The starting design was a 124-residue nanobody, modelled with all three CDR loops against a PIN domain-containing protein from Betaproteobacteria. All structures and binding effects here are computed predictions, not measurements. Numbering is sequential along each chain.

Target: MNSVLLDTSFLISFSDPARAHHTVAVQYYRECVQRQVPMYLSTIVISEFQVKQAINDLPLRNFVVLPFNVDHAMRCGLLIRDLARDPSDDRVRVKDDFKLMAQCDCEGIGHVISEDASTLAKYLDRSRESGAVSAKVVLLRNGFDSTWFENGQTRLVP

Starting nanobody: QVQLQESGGGLVQAGGSLKLSCTASGLTSGDYILGWFRQIARKKREFVASINTDIGVKNYLDSVKGRFIISRDDAKNTLYLQMNSLKPEDTAVYYCAAGNWDSNVYDSDGMDYWGQGTQVTVSS

Co-folded model of the target and the binder:
């Protein structure tokens, strides 16, 4: 795991000690800090989180704020055009998921940590199968898995 | 031995402000949630605000969001609660509390250590 994007469901689990997956969210946060894995926080996610809780309640200095820019918007448009939305999925949710997917693609972010995987994970899997976006989803509901950080030294230096 | 001591309570008019302090001693190495609770009459202590000492996440009771600000001075081992725009319904004994970082802080039963309490009275 070289870098991660944190979605809104992760931030809710991370910030609320009463959430079922709070402990797992904190474990991933601590491991990212210790291993110096960049944790990206999209301005889209910030706007969603701010509805329920002030983003300044979080340790913002440990995150890399990622503005949604023109390159992200252009990539998002191509993903929407090229990936079919299932008619049963919430249209608003899918549009926001595609924005995060576009940010991962443009910025070379390899993983998304999420509690809520049903649409985001589905569309990331389809995107990887078609060769568009390569990011993988790490799910809080599966518990803390340290093997995400054990990428090793298997690659030769170029 | 863990000891928590509150100060800064008093009488204030509605719309006024107070700043509560809690000095903490005897907390061993580890991650704690430090928090403020309040008790009106004989009711169960109600969660007001918390801060996690390791990760820095803050949480607030809905009715105090935007009016109360929790903060911590690590060098002094002191927890603060800045209370602004006070209302008569904020009248209570305010307690400082500490518990394990993964405690259910929204339930007073989840906290391990308590201060003596400080009275806050908001007059109309």

In CDR2, I55 packed on target F14, V26 and Y29, and V57 on target F14, S15 and L58. Binder K58 made backbone hydrogen bonds with target Q53 and D57, while N59 bonded to Q53 and the S15 backbone. Binder D31 and D54 formed salt bridges with target R30, and W101 lay against target T23 and V26. Binder I33, V105 and Y106 met the target's D16–A18 loop. From the framework, Y60 packed on target D57 and K65 bonded to the target K52 backbone.

Each trial mutated the binder and was compared with the baseline, the best design up to that point.

For the D54Q+V105F variant, predicted affinity declined. Neutral Q54 packed on target R30 but could not keep the salt bridge, a plausible cost. F105 still met target P17, while binder K65 and Y106 lost contacts.

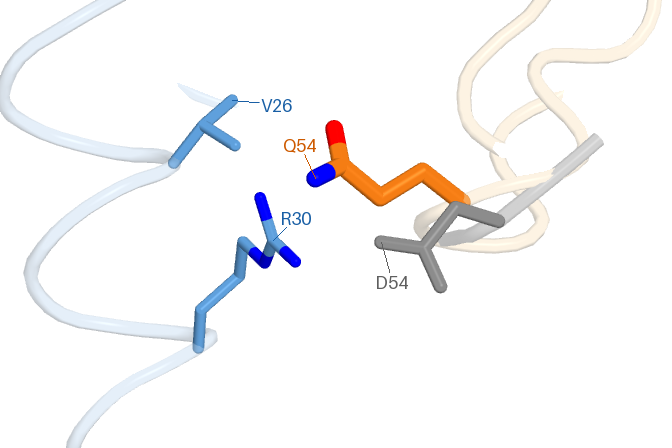
D54Q beside target V26 and R30, with the old side chain gray, the new one orange and target residues blue. Only one of the repeated predictions is pictured each time, with dashes for its possible hydrogen bonds; the text goes by what most predictions agree on, which may be fewer bonds.

The V57F+Y106K variant was predicted to bind far less tightly than the baseline and could not be placed reliably. Phenylalanine may have crowded the valine's site against target F14, S15 and L58, while lysine removed the ring lying on the D16–A18 loop.

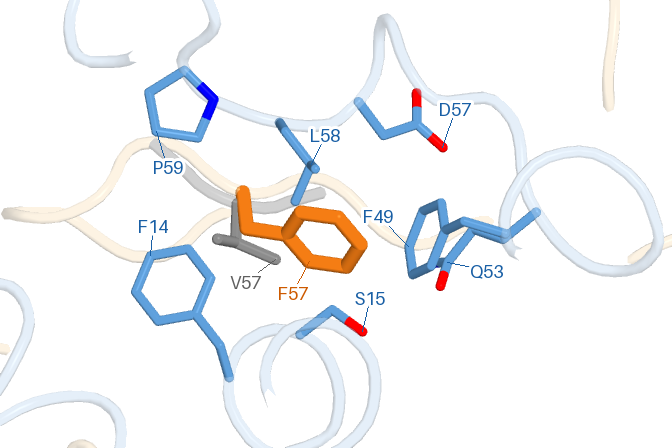
V57F among target F14, S15, D57 and L58.

With I33F+K58S, the modelled hold on the target was looser. S58 kept the lysine's contacts, as backbone bonds allow. F33, however, lost the isoleucine's packing on target P17, and binder W101 left target V26, suggesting that the damage lay there.

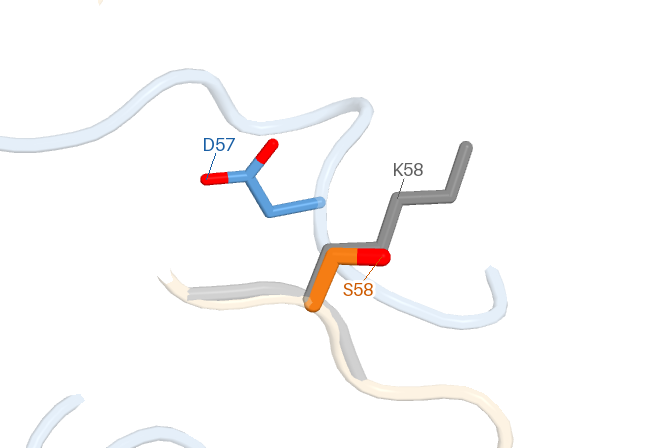
K58S beside target D57.

Making V57N+K58H+S103L would probably compromise binding severely. No dependable pose emerged. A polar amide at binder position 57 may suit target F14 and L58 poorly, but the changes to backbone-bonded K58 and to S103, which had only grazed target P17, could also have contributed.

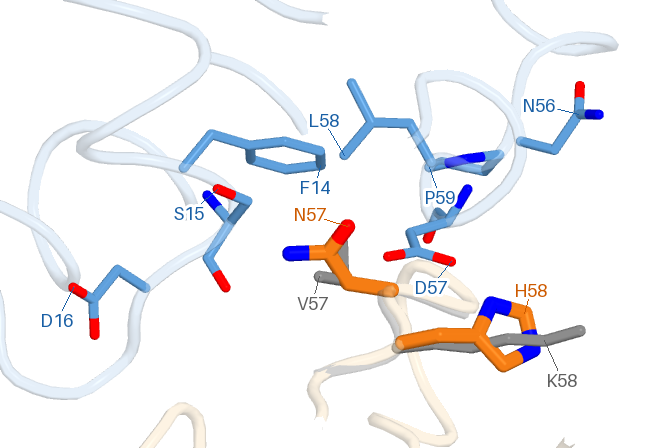
V57N and K58H, laid onto the earlier design's pose, near target F14, S15, D57 and L58.

For K58L+N59F+V105I, computed affinity fell sharply, leaving the binding position uncertain. Phenylalanine lacks the amide through which binder N59 had bonded to target S15 and Q53, a possible cause that could not be separated from the other mutations.

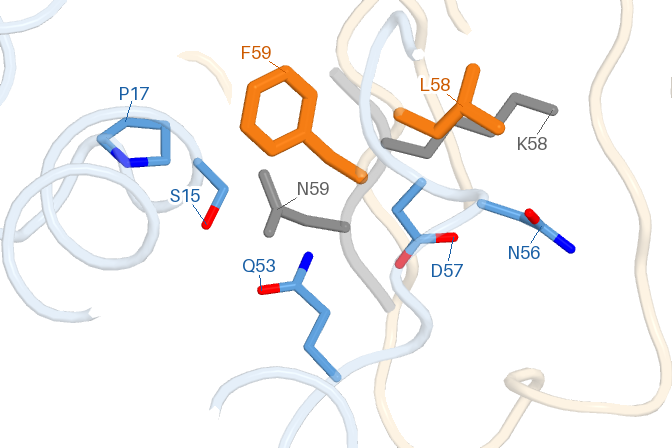
N59F and K58L near target S15, Q53 and D57.

The D54G+G56K+K58D variant was expected to bind much more weakly than the baseline, and its placement was unresolved. Glycine removed an acid that had paired with target R30, and the new aspartate may have been repelled by target D57, which the new K56 would also neighbour.

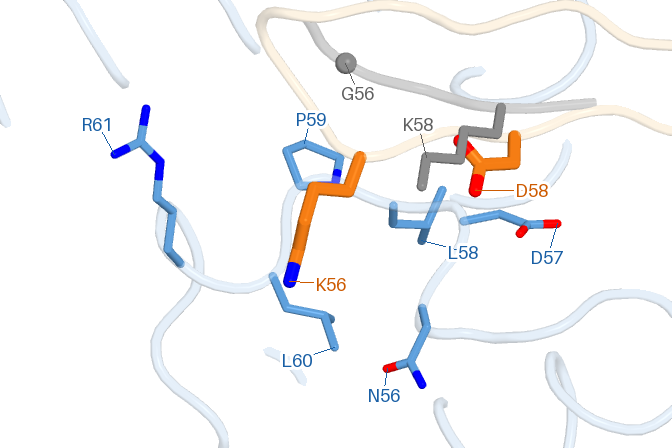
K58D and G56K, laid onto the earlier design's pose, near target D57, L58 and R61.

W101Q+Y106K loosened the predicted hold. The tryptophan had covered target T23 and V26, and the tyrosine the D16–A18 loop, but neither replacement kept a stable contact. Flexible polar chains apparently substituted poorly for broad rings. Binder D31 also lost its salt bridge to target R30.

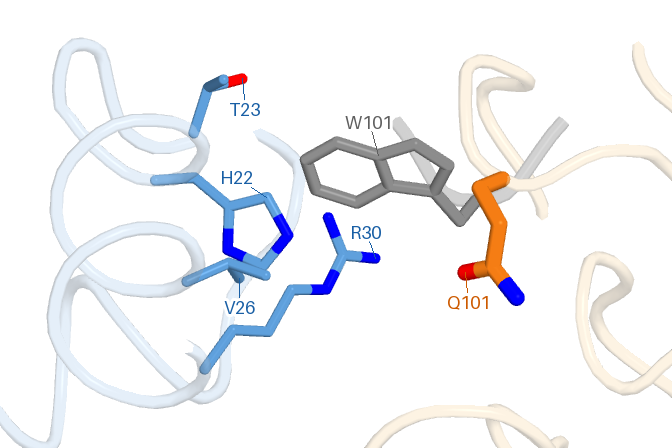
W101Q near target H22, T23, V26 and R30.

Introducing D54E+G110N would probably improve binding, and this variant became the baseline. Glutamate, one methylene longer than aspartate, kept the salt bridge to target R30 and added packing against it. That may explain the gain, although N110, which made no steady target contact, could have acted indirectly. Binder N104 gained packing on target A18, while Y106 lost its packing on target D16.

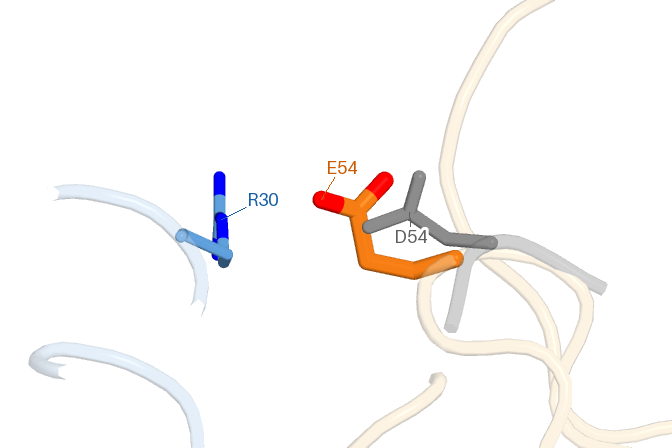
D54E beside target R30.

For K58N+N104M, predicted affinity dropped steeply and no trustworthy pose remained. The original residues had packed on target D57 and A18, respectively. Since serine at binder position 58 had preserved the contacts there, loss of the lysine's charge alone seemed an insufficient explanation.

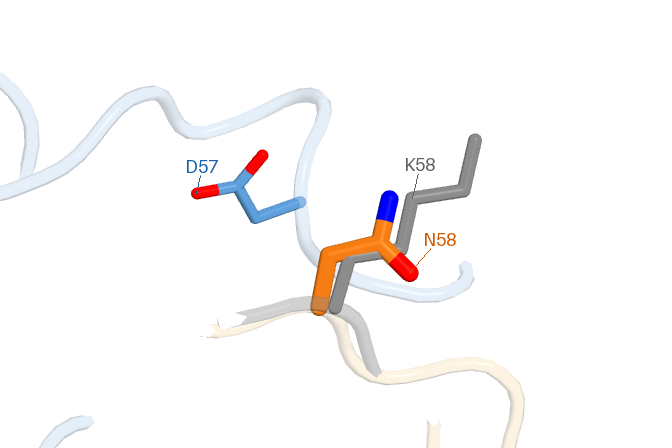
K58N beside target D57.

The G56I+V105G variant was predicted to bind about as tightly as the baseline and was not retained. I56 only brushed target D57, L58 and P59, and G105, like the valine in this baseline, only skimmed target P17. Added contacts from binder W101 to target R30 and Y106 to target D16 brought no net benefit.

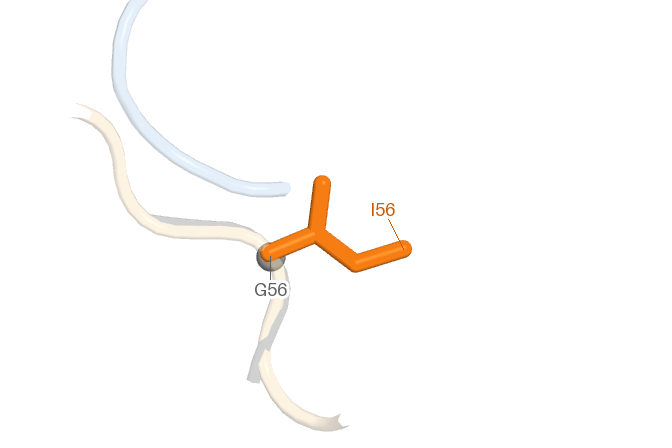
G56I, with no target residue close enough to be drawn.

With T53L+G99V+V105P, the modelled hold was tighter, and all three mutations were carried forward. P105 packed on target P17 where valine had only skimmed it, and its rigid ring may have steadied CDR3. L53 and V99 made no lasting target contact but might have shaped their loops. Binder W101 gained target R30, and Y106 regained its hydrogen bond and packing with D16, while Y106 left target P17 and N104 eased off A18.

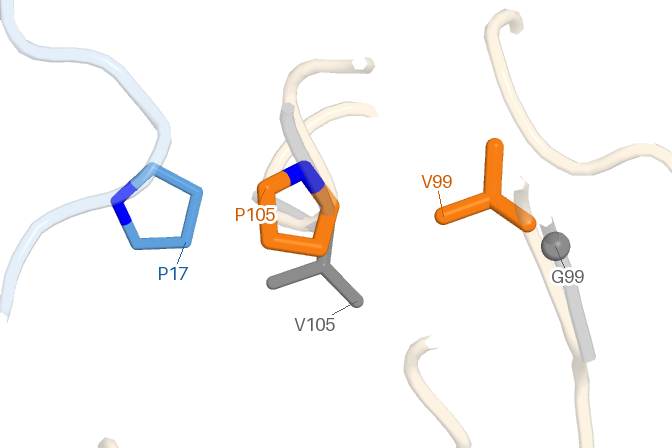
V105P and G99V, shown with target P17.

Making E54D+N59S+Y106N would probably impair binding greatly. The variant had no reliable pose. Aspartate had served at binder position 54 in the starting design, so suspicion fell more on the shortened side chains at 59 and 106, which might no longer reach target S15, Q53 and D16.

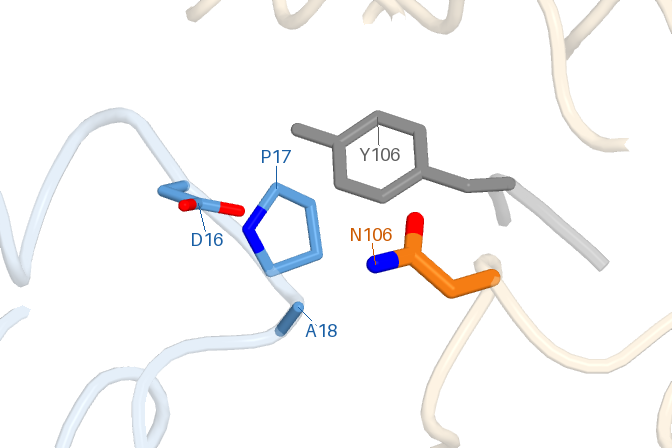
Y106N beside target D16, P17 and A18.

For N59M+D102G+P105V, computed affinity declined greatly. M59 packed on target S15 but lost both of the asparagine's hydrogen bonds, suggesting that filling this space was not enough. V105 still packed on target P17, and G102 gave up only a faint contact with target T23.

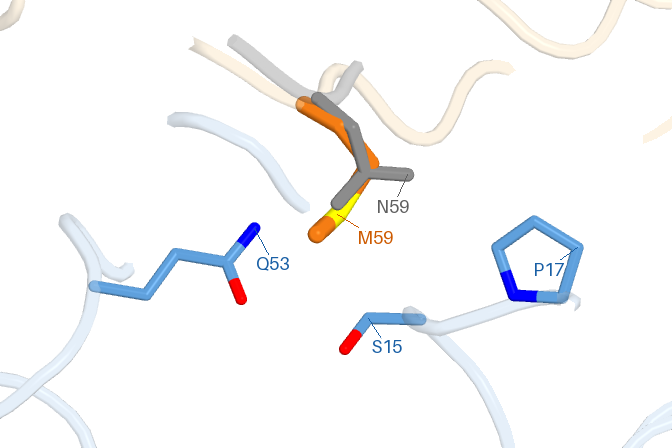
N59M near target S15, P17 and Q53.

The I55Y+D102P+N104S variant was predicted to bind far less tightly than the baseline. Y55 retained target F14, V26 and Y29 and added packing and a hydrogen bond with R30, while binder E54 lost its packing there. Binder W101 gained a bond to target H22, and P102 and S104 remained peripheral. These contacts did not explain so large a decline.

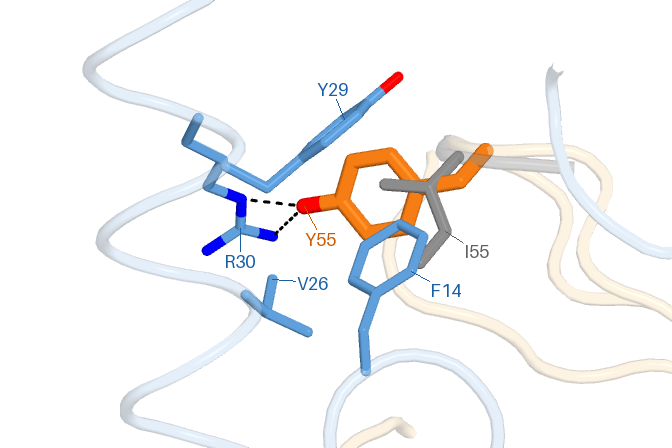
I55Y among target F14, V26, Y29 and R30.

G30N+N100R tightened the predicted hold and gave a new baseline. Neither position contacted the target steadily before or after, and packing of binder E54 on target R30 and W101 on target H22 was lost. The contacts therefore left the gain unexplained, though altered loop conformation was a possibility.

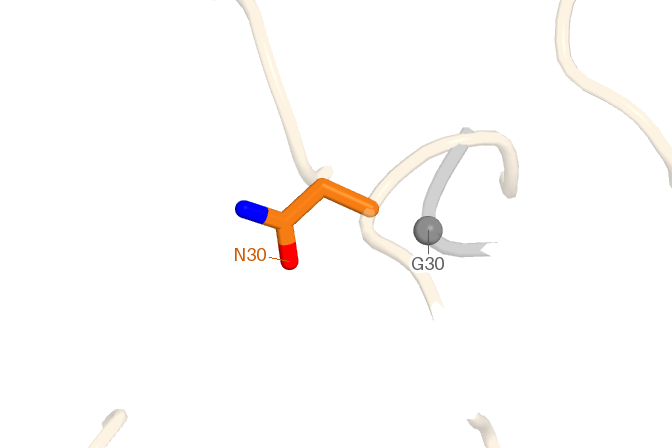
G30N, with no target residue near enough to be drawn.

Introducing D102S+P105R+Y106V would probably weaken binding markedly. R105 packed on target A18 instead of P17. V106, with neither ring nor hydroxyl, lost D16 and A18 and scarcely reached P17, so poorer coverage of this loop was a likely cause. Both binder S102 and W101 lost contact with target T23.

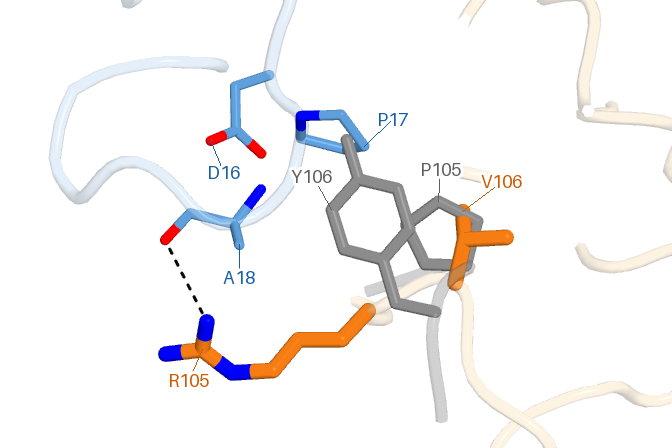
Y106V and P105R beside target D16, P17 and A18.

For E54Y+N59T+Y106H, predicted affinity fell a long way. Y54 packed on target V26 and R30 and made a backbone hydrogen bond with R30, but the salt bridge was gone. T59 lost both hydrogen bonds and H106 had no stable contact, so three polar anchors disappeared together. Binder I33, K58 and W101 also lost contacts.

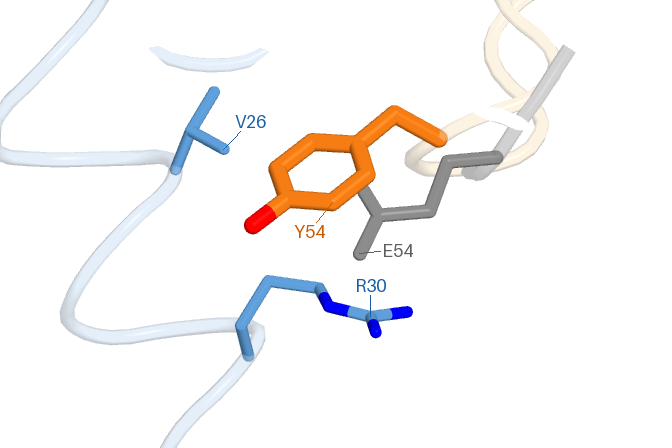
E54Y beside target V26 and R30.

The V57W+W101E variant was expected to bind much less tightly than the baseline and could not be positioned with confidence. Tryptophan may have been too bulky beside target F14 and L58, while glutamate removed the ring covering target T23, V26 and R30.

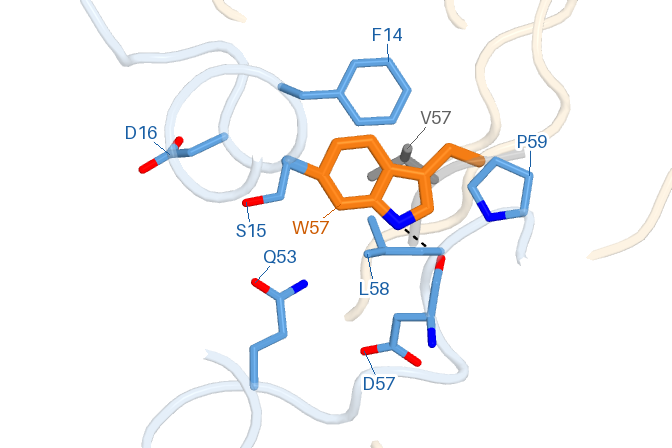
V57W among target F14, S15, D57 and L58.

The best design overall carried G30N+T53L+D54E+G99V+N100R+V105P+G110N. It had a confidently modelled interface and was predicted to bind far better than the starting design.

Final nanobody: QVQLQESGGGLVQAGGSLKLSCTASGLTSNDYILGWFRQIARKKREFVASINLEIGVKNYLDSVKGRFIISRDDAKNTLYLQMNSLKPEDTAVYYCAAVRWDSNPYDSDNMDYWGQGTQVTVSS

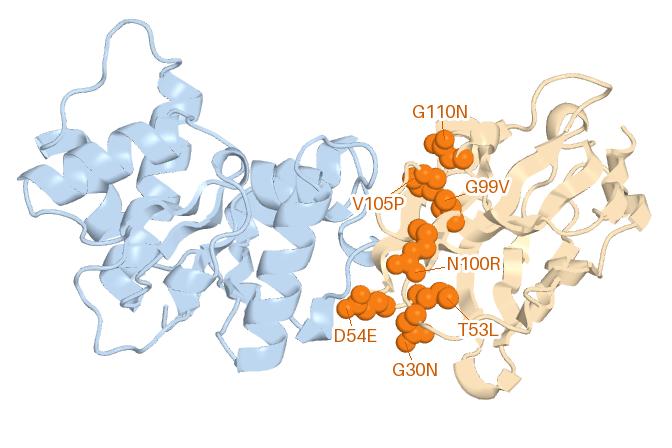
The final complex, with the target pale blue, the binder pale orange and side chains that differ from the start as orange spheres.

Because mutations were always combined, individual preferences remained inferences. The predictions favored keeping the CDR2 core: aliphatic I55 and compact V57 against the hydrophobic surface around target F14, K58 with its backbone bonds to target Q53 and D57, and the N59 amide bridging target S15 and Q53. They also favored an acid at binder position 54 for target R30, with glutamate in the best design, and aromatic rings at 101 and 106 for target T23 and V26 and the D16–A18 loop. Binder I33 and P105 suited target P17, with Y60 and K65 giving framework support.

The predictions disfavored variants with bulky or polar residues at binder position 57, any tested replacement of K58 or N59, an uncharged residue at 54, or loss of W101 or Y106. Extra contacts alone did not ensure better predicted binding. The favored variants kept these anchors while adjusting positions 54 and 105 and loop residues without steady target contact.